Q: The target is an ArsR family transcriptional regulator from Halobacteria, with this sequence: MSVTRRDVLEELERQSDASTGKRTSVESLADALAADERTVREQLDGLESCALADIDANGRVRITVTGEELLALDLDEMIVVDAEVTDRG

The starting binder is this nanobody, numbered sequentially: QVQLQESGGGLVQAGGSLRLSCAASGSIFNIIFMGWYRQAPGKEREFVAGISRLGGTDYADSVKGRFTISRDNDTVYLQMNSLKPEDTAVYYCAALKIIRLRYNDLYMYWGQGTQVTVSS

A model of the two together, with the target as the first chain:
Amino acid sequence: MSVTRRDVLEELERQSDASTGKRTSVESLADALAADERTVREQLDGLESCALADIDANGRVRITVTGEELLALDLDEMIVVDAEVTDRG
Amino acid sequence: QVQLQESGGGLVQAGGSLRLSCAASGSIFNIIFMGWYRQAPGKEREFVAGISRLGGTDYADSVKGRFTISRDNDTVYLQMNSLKPEDTAVYYCAALKIIRLRYNDLYMYWGQGTQVTVSS
């Protein structure tokens, strides 16, 4: 059961909404992904550390506006790499 | 290779206002989020407010209606109104950058922090 950051973010988008603030639970995400809750929670913590997910004090989670914008780009074709930019620092 | 320069912290009485600024410089081409986090003594760092590349905003529930994030070019501002003693913390500017590639390689850059102290 290999659950990626992308898998979790995509499912989070299906179950939550940044503009309305609708949240979901780790249990609901894990059920939809057919994944262990511990694994989903680890991926959510990673997403939160990158401002792509928001976890409230009750442990309920939603996608952020940044997360929605990132998914609107094609993640498999996300080529925001500019060799000139990386060389220039 | 993003440098974040915070300013605007200080001491203020409860009910007062402060405005924090964070200027980004360096390799800022692929920044997709800038925002503010805070850390009070003995507590974990927590999200306060953020603004996305396209201008969308997010706020922690504890600051909604009191704090406003905005952006002017590469500088992000946090207007903090109706301040409470529980807002006392070191406030850190953060920027999320897409560094490279098709593999979703993201990196969060942090400022050194600015102290906000709200006295009663």

A: All structures and effects on binding here are computed estimates, untested by experiment.

Q: Suppose I introduce M108Q into the binder. What happens to binding?

A: Predicted binding decreases sharply. M108, in CDR3, rests against C50 on a target helix, and with glutamine the model cannot place the binder reliably. A polar amide is probably a poor partner for that cysteine. The starting sequence remains the working design.

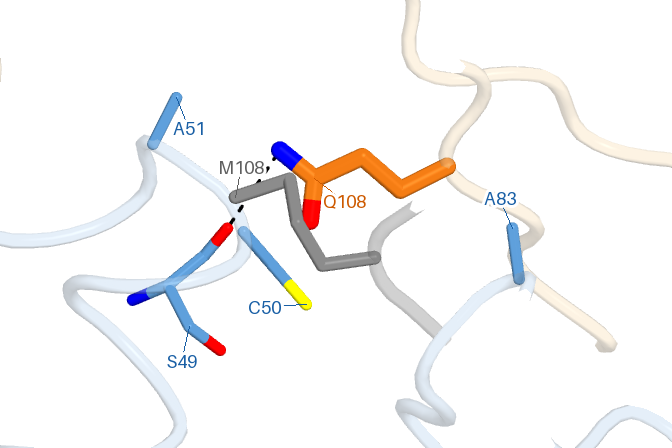
M108Q near target S49, C50 and A51, with the old side chain gray, the new one orange and target residues blue. In every panel, a dashed line is a polar contact in that particular model; the description keeps to bonds found in a majority of the models.

Q: In which direction does L54G+L96Y shift affinity?

A: Downward; affinity likely drops a long way, so neither change is kept. L54 in CDR2 meets target E69 through both packing and a backbone hydrogen bond, while L96 in CDR3 lies against target C50. The candidate has no dependable pose. Glycine may loosen its loop, or tyrosine may crowd the cysteine.

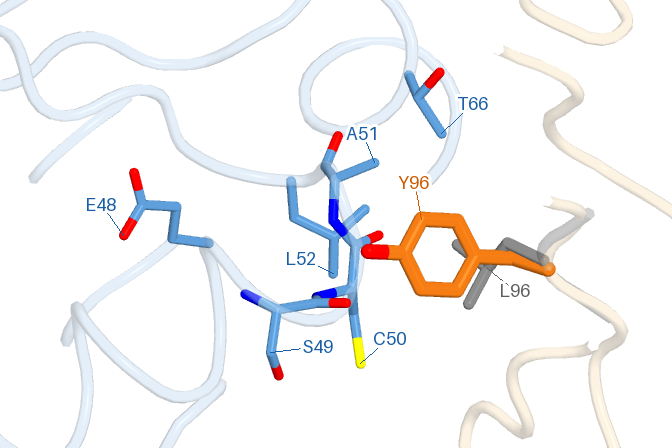
L96Y laid onto the earlier pose, near target C50, A51, L52 and T66.

Q: Is F33I+I99R better, worse or a tie?

A: Far worse, by prediction, and it is set aside. F33 in CDR1 covers target A51 and T66, whereas I99 in CDR3 only grazes target V80. No convincing complex forms in the model. Losing the broad aromatic ring is a plausible cause, though the added charge could also matter.

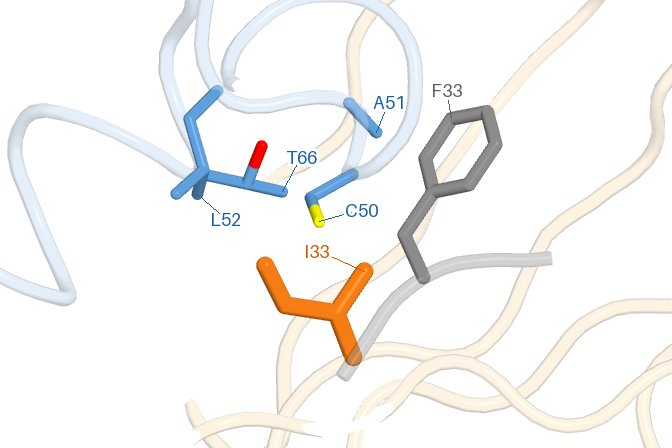
F33I beside target C50, A51, L52 and T66.

Q: What happens to binding with G56R+I99L?

A: Predicted binding increases. G56 in CDR2 hardly reaches target V65 and E69. Arginine lies along V65 and forms salt bridges with E68 and E69, a natural match for this acidic helix. The pose shifts, binder R53 gains a backbone hydrogen bond to E69, and L99 has no lasting contact. Arginine looks like the main contributor, though it is not isolated. Both changes enter the working design.

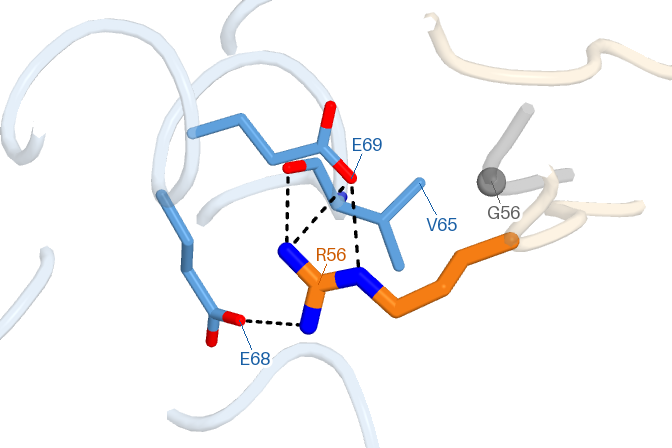
G56R beside target V65, E68 and E69.

Q: Which way does I98F+M108L move affinity?

A: Downward; affinity likely drops steeply. In CDR3, I98 brushes target L70 and L75, but phenylalanine finds no stable partner. L108 gives up methionine's packing on target C50 and merely skims S49 as the pose moves. Being nonpolar may not suffice at 108, although F98 could share the blame. Neither stays.

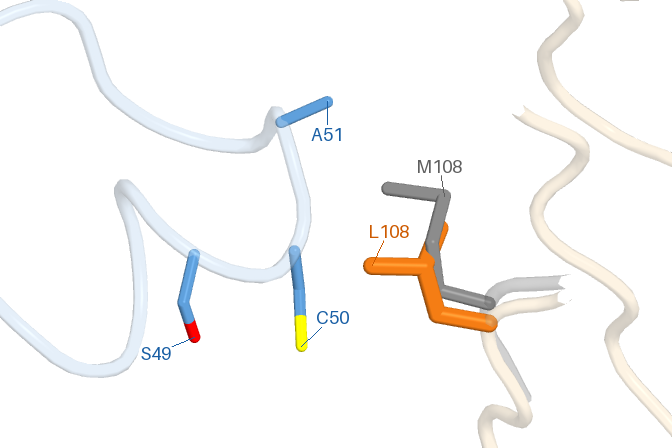
M108L near target S49, C50 and A51.

Q: Tag L54D+D105R as better, worse or a tie.

A: A predicted tie, leaving the working design as it is. D54 preserves the packing and backbone hydrogen bond with target E69, but brings two negative charges close together. In CDR3, position 105 trades a glancing contact with target I79 for one with V80 in a shifted pose. Position 54 may tolerate the charge because its hydrogen bond uses the backbone, or the changes may offset each other.

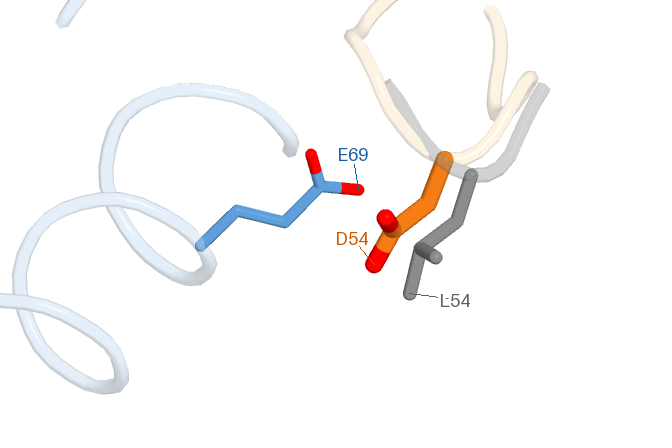
L54D next to target E69.

Q: Suppose I introduce D58T+L106F. How does binding respond?

A: It decreases greatly in the prediction, and both are dropped. D58 in CDR2 forms a salt bridge with R62 on a target strand, packs against V65 and hydrogen-bonds to its backbone. L106 in CDR3 pairs backbone to backbone with target I79. The candidate's placement becomes uncertain. Threonine cannot supply the salt bridge, and phenylalanine's bulk may add trouble.

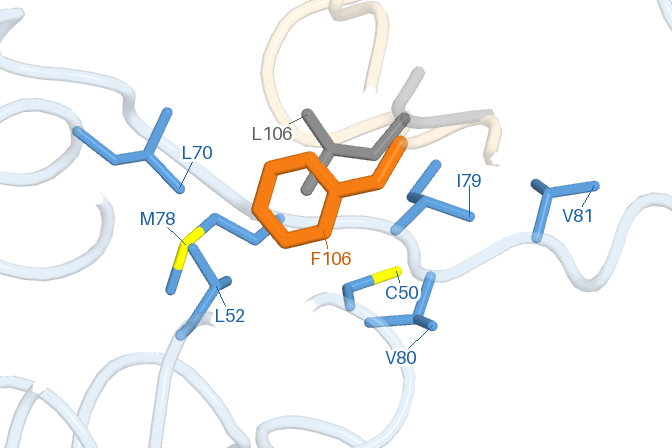
L106F laid onto the earlier pose, near target C50, L52, L70 and I79.

Q: Predict the direction for R56K+Y107F.

A: Downward; affinity likely drops. K56 still lies against target V65, but the salt bridges to E68 and E69 disappear. Position 107 in CDR3 has only faint contacts either way. This suggests that arginine's longer reach and broad charged tip matter beyond charge alone. The working design is unchanged.

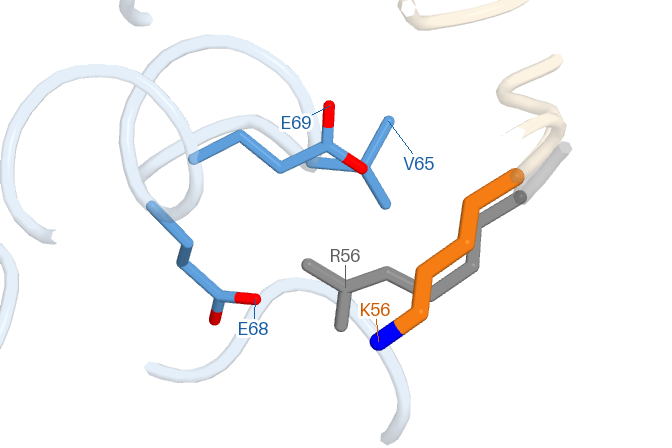
R56K beside target V65, E68 and E69.

Q: Better, worse or a tie for R56K+L106P?

A: Far worse, as modeled, so it is discarded. Lysine again lacks the salt bridges. P106 loses the backbone pairing with target I79 and only brushes C50 and L52 in an altered pose. Proline has no amide hydrogen to donate and constrains the loop, which may explain the steeper fall than with the previous candidate.

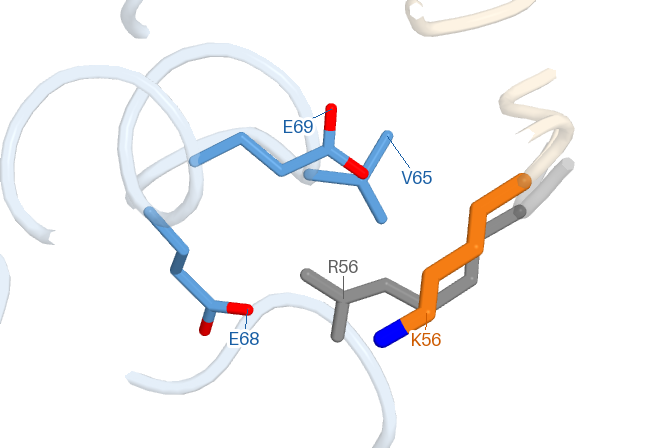
R56K with target V65, E68 and E69.

Q: What does N104Y do to binding?

A: Binding is predicted to increase. N104 in CDR3 sits against target L75 and E77, hydrogen-bonding to the backbones of E77 and I79. With tyrosine the pose shifts, and the ring settles against R6, L9 and L70 on the target's helices. Covering those leucines and the arginine's aliphatic stem apparently outweighs the lost bonds. N104Y joins the working design.

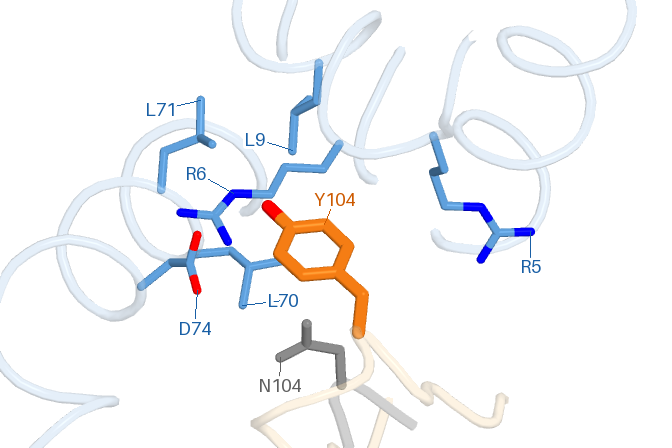
N104Y, with the old binder laid onto the new pose, near target R6, L9 and L70.

Q: In which direction does R102P+M108S shift affinity?

A: Downward; affinity likely drops substantially. In CDR3, R102 has no consistent partner, and proline adds packing on target L75. S108 hydrogen-bonds to the backbone of target S49 but leaves C50. The new contacts seem not to repay that loss, though proline could also strain the loop. Neither is kept.

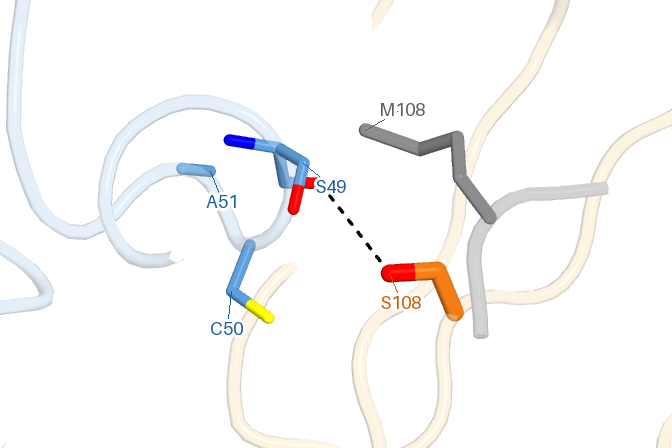
M108S near target S49, C50 and A51.

Q: How would you tag D58E+Y107R?

A: Better, by prediction. E58 retains the salt bridge to target R62 and both interactions with V65, and its longer side chain also packs against T64. The pose adjusts, and binder Y104 picks up target R5. Position 107 has no persistent contact before or after, so glutamate is the more visible explanation, without proof. Both are carried forward.

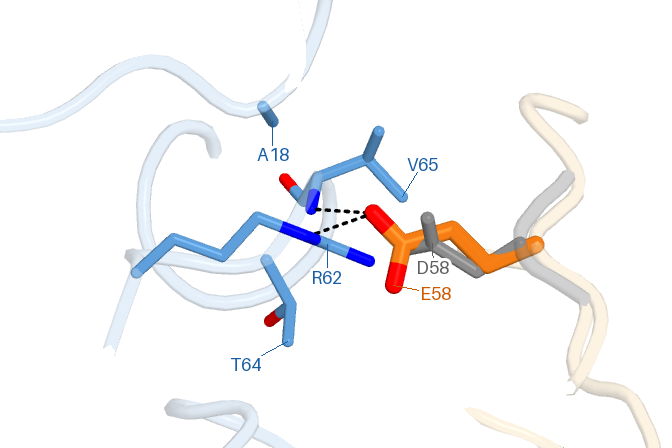
D58E among target A18, R62, T64 and V65.

Q: Suppose I introduce L96Y alone. What happens?

A: Predicted binding decreases sharply. Leucine's contact with target C50 gives way to a complex the model cannot settle. The ring is probably too large here, which could also account for the L54G+L96Y result. L96 stays.

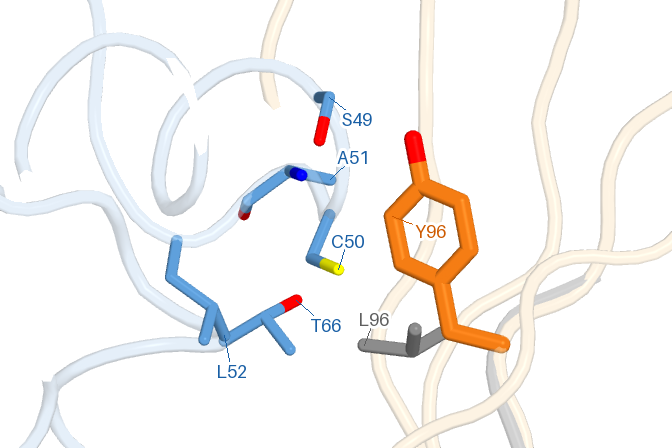
L96Y laid onto the earlier pose, beside target S49, C50, L52 and T66.

Q: Which way does affinity go with E58D+L101V?

A: Downward; it likely drops. D58 holds on to target R62 and V65 but loses T64. In CDR3, L101 contacts target L73, and valine adds D74 and E77, acidic neighbors that offer a nonpolar group little. The result fits a preference for glutamate at 58, although valine may contribute. The working design stands.

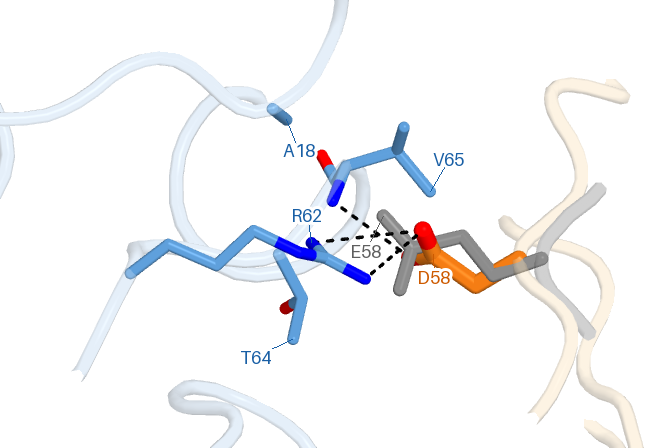
E58D among target A18, R62, T64 and V65.

Q: Is L54I+Y104F better, worse or a tie?

A: A tie in the prediction, so it is not adopted. I54 still packs against target E69 but loses the backbone hydrogen bond. F104 keeps target R5, R6 and L70 and gains L9, while giving up L71 and D74, including tyrosine's hydrogen bond. Binder L96 and I98 gain packing on target L52 and L70, respectively. Extra nonpolar contact may balance the missing bonds.

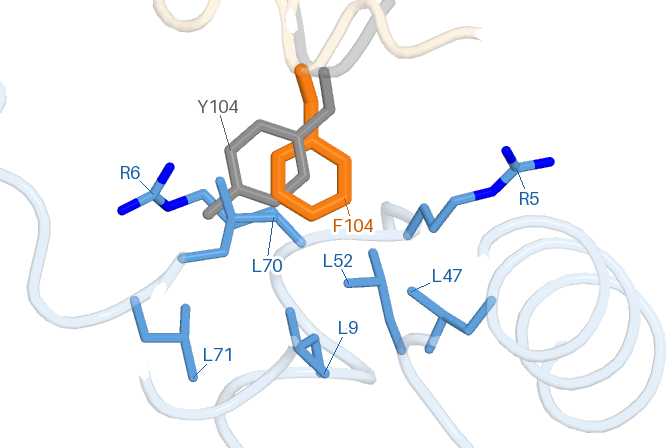
Y104F near target R5, R6, L9, L70 and L71.

Q: What happens to binding with L96N?

A: It is expected to decrease. Asparagine stays against target C50 and adds a hydrogen bond to its backbone, while binder I98 gains target L70 and Y104 gains L9. These additions do not explain the decline; burying a polar amide may cost more than they return. Leucine remains.

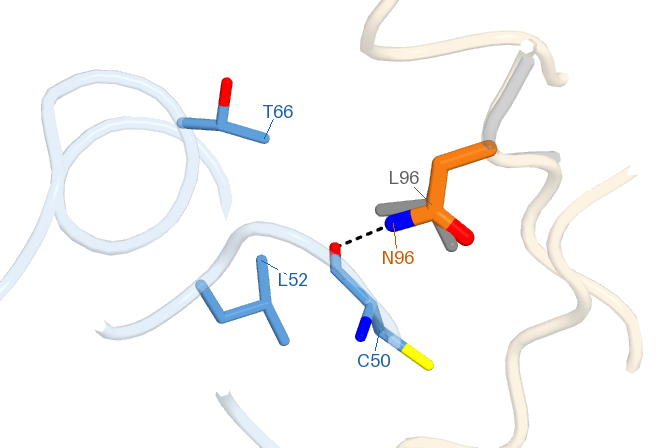
L96N beside target C50, L52 and T66.

Q: Predict the direction for I32Y+L96M.

A: Downward; affinity likely drops. I32 in CDR1 touches target T66. Tyrosine extends to E69, L70 and L73 and hydrogen-bonds to E69, while M96 keeps target C50. Packing grows elsewhere too, but binder R53 and L54 lose their backbone bonds to E69, and Y104 its bond to target D74. The new ring may disturb that network, though methionine's role is unresolved. Both are left out.

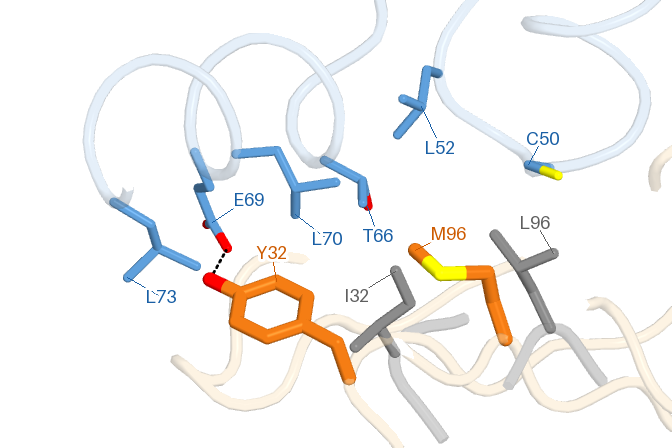
I32Y+L96M near target C50, T66, E69, L70 and L73.

Q: Better, worse or a tie for M108N?

A: Far worse, as predicted, and M108 stays. Like serine, asparagine exchanges packing on target C50 for a hydrogen bond to the backbone of S49. With no accompanying change, this points to methionine's long, flexible, nonpolar side chain as what the site prefers.

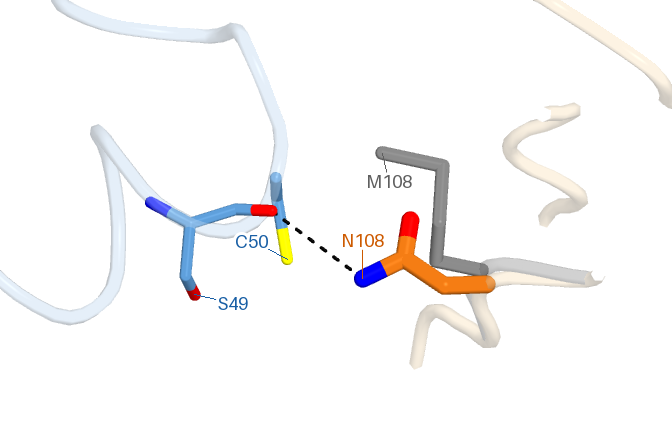
M108N, with the old binder laid onto the new pose, near target S49 and C50.

Q: Which design is best overall?

A: The one carrying G56R+D58E+I99L+N104Y+Y107R, which has a confidently modeled interface and is predicted to bind far better than the start: QVQLQESGGGLVQAGGSLRLSCAASGSIFNIIFMGWYRQAPGKEREFVAGISRLGRTEYADSVKGRFTISRDNDTVYLQMNSLKPEDTAVYYCAALKILRLRYYDLRMYWGQGTQVTVSS

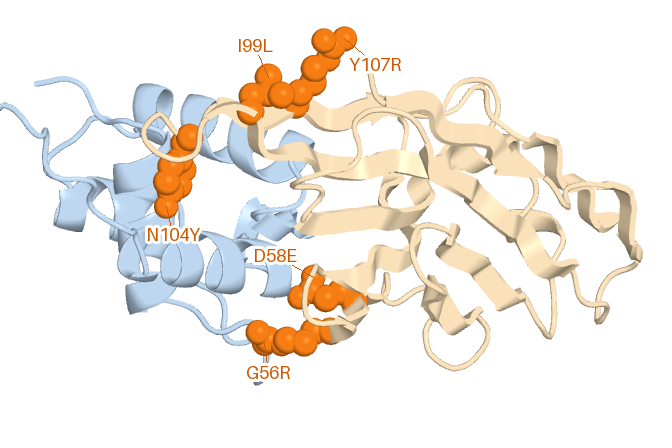
The final complex, with the target pale blue, the binder pale orange and side chains differing from the start as orange spheres.

Q: What does this target want from a binder?

A: The predictions favor nonpolar side chains of the right shape around target C50, especially binder L96 and M108, with L106 alongside. Nearby, binder I32 and F33 cover target T66, and F33 also covers A51.

In CDR2 they favor complementary charges with enough reach: arginine at 56 for target E68 and E69, and glutamate at 58 for target R62. Binder S52 and the backbones of R53 and L54 also hydrogen-bond to E69, while the side chain at 54 appears fairly tolerant. In CDR3, they favor an aromatic ring at 104 against target R5, R6 and L70, with binder L101 resting on target L73.

They argue against polar replacements at 96 or 108 and tyrosine at 96. On the weaker evidence of paired changes, they also disfavor lysine at 56, threonine at 58, isoleucine at 33, tyrosine at 32, and proline or phenylalanine at 106. An added hydrogen bond is no sure gain in these models when it costs well-fitted nonpolar packing.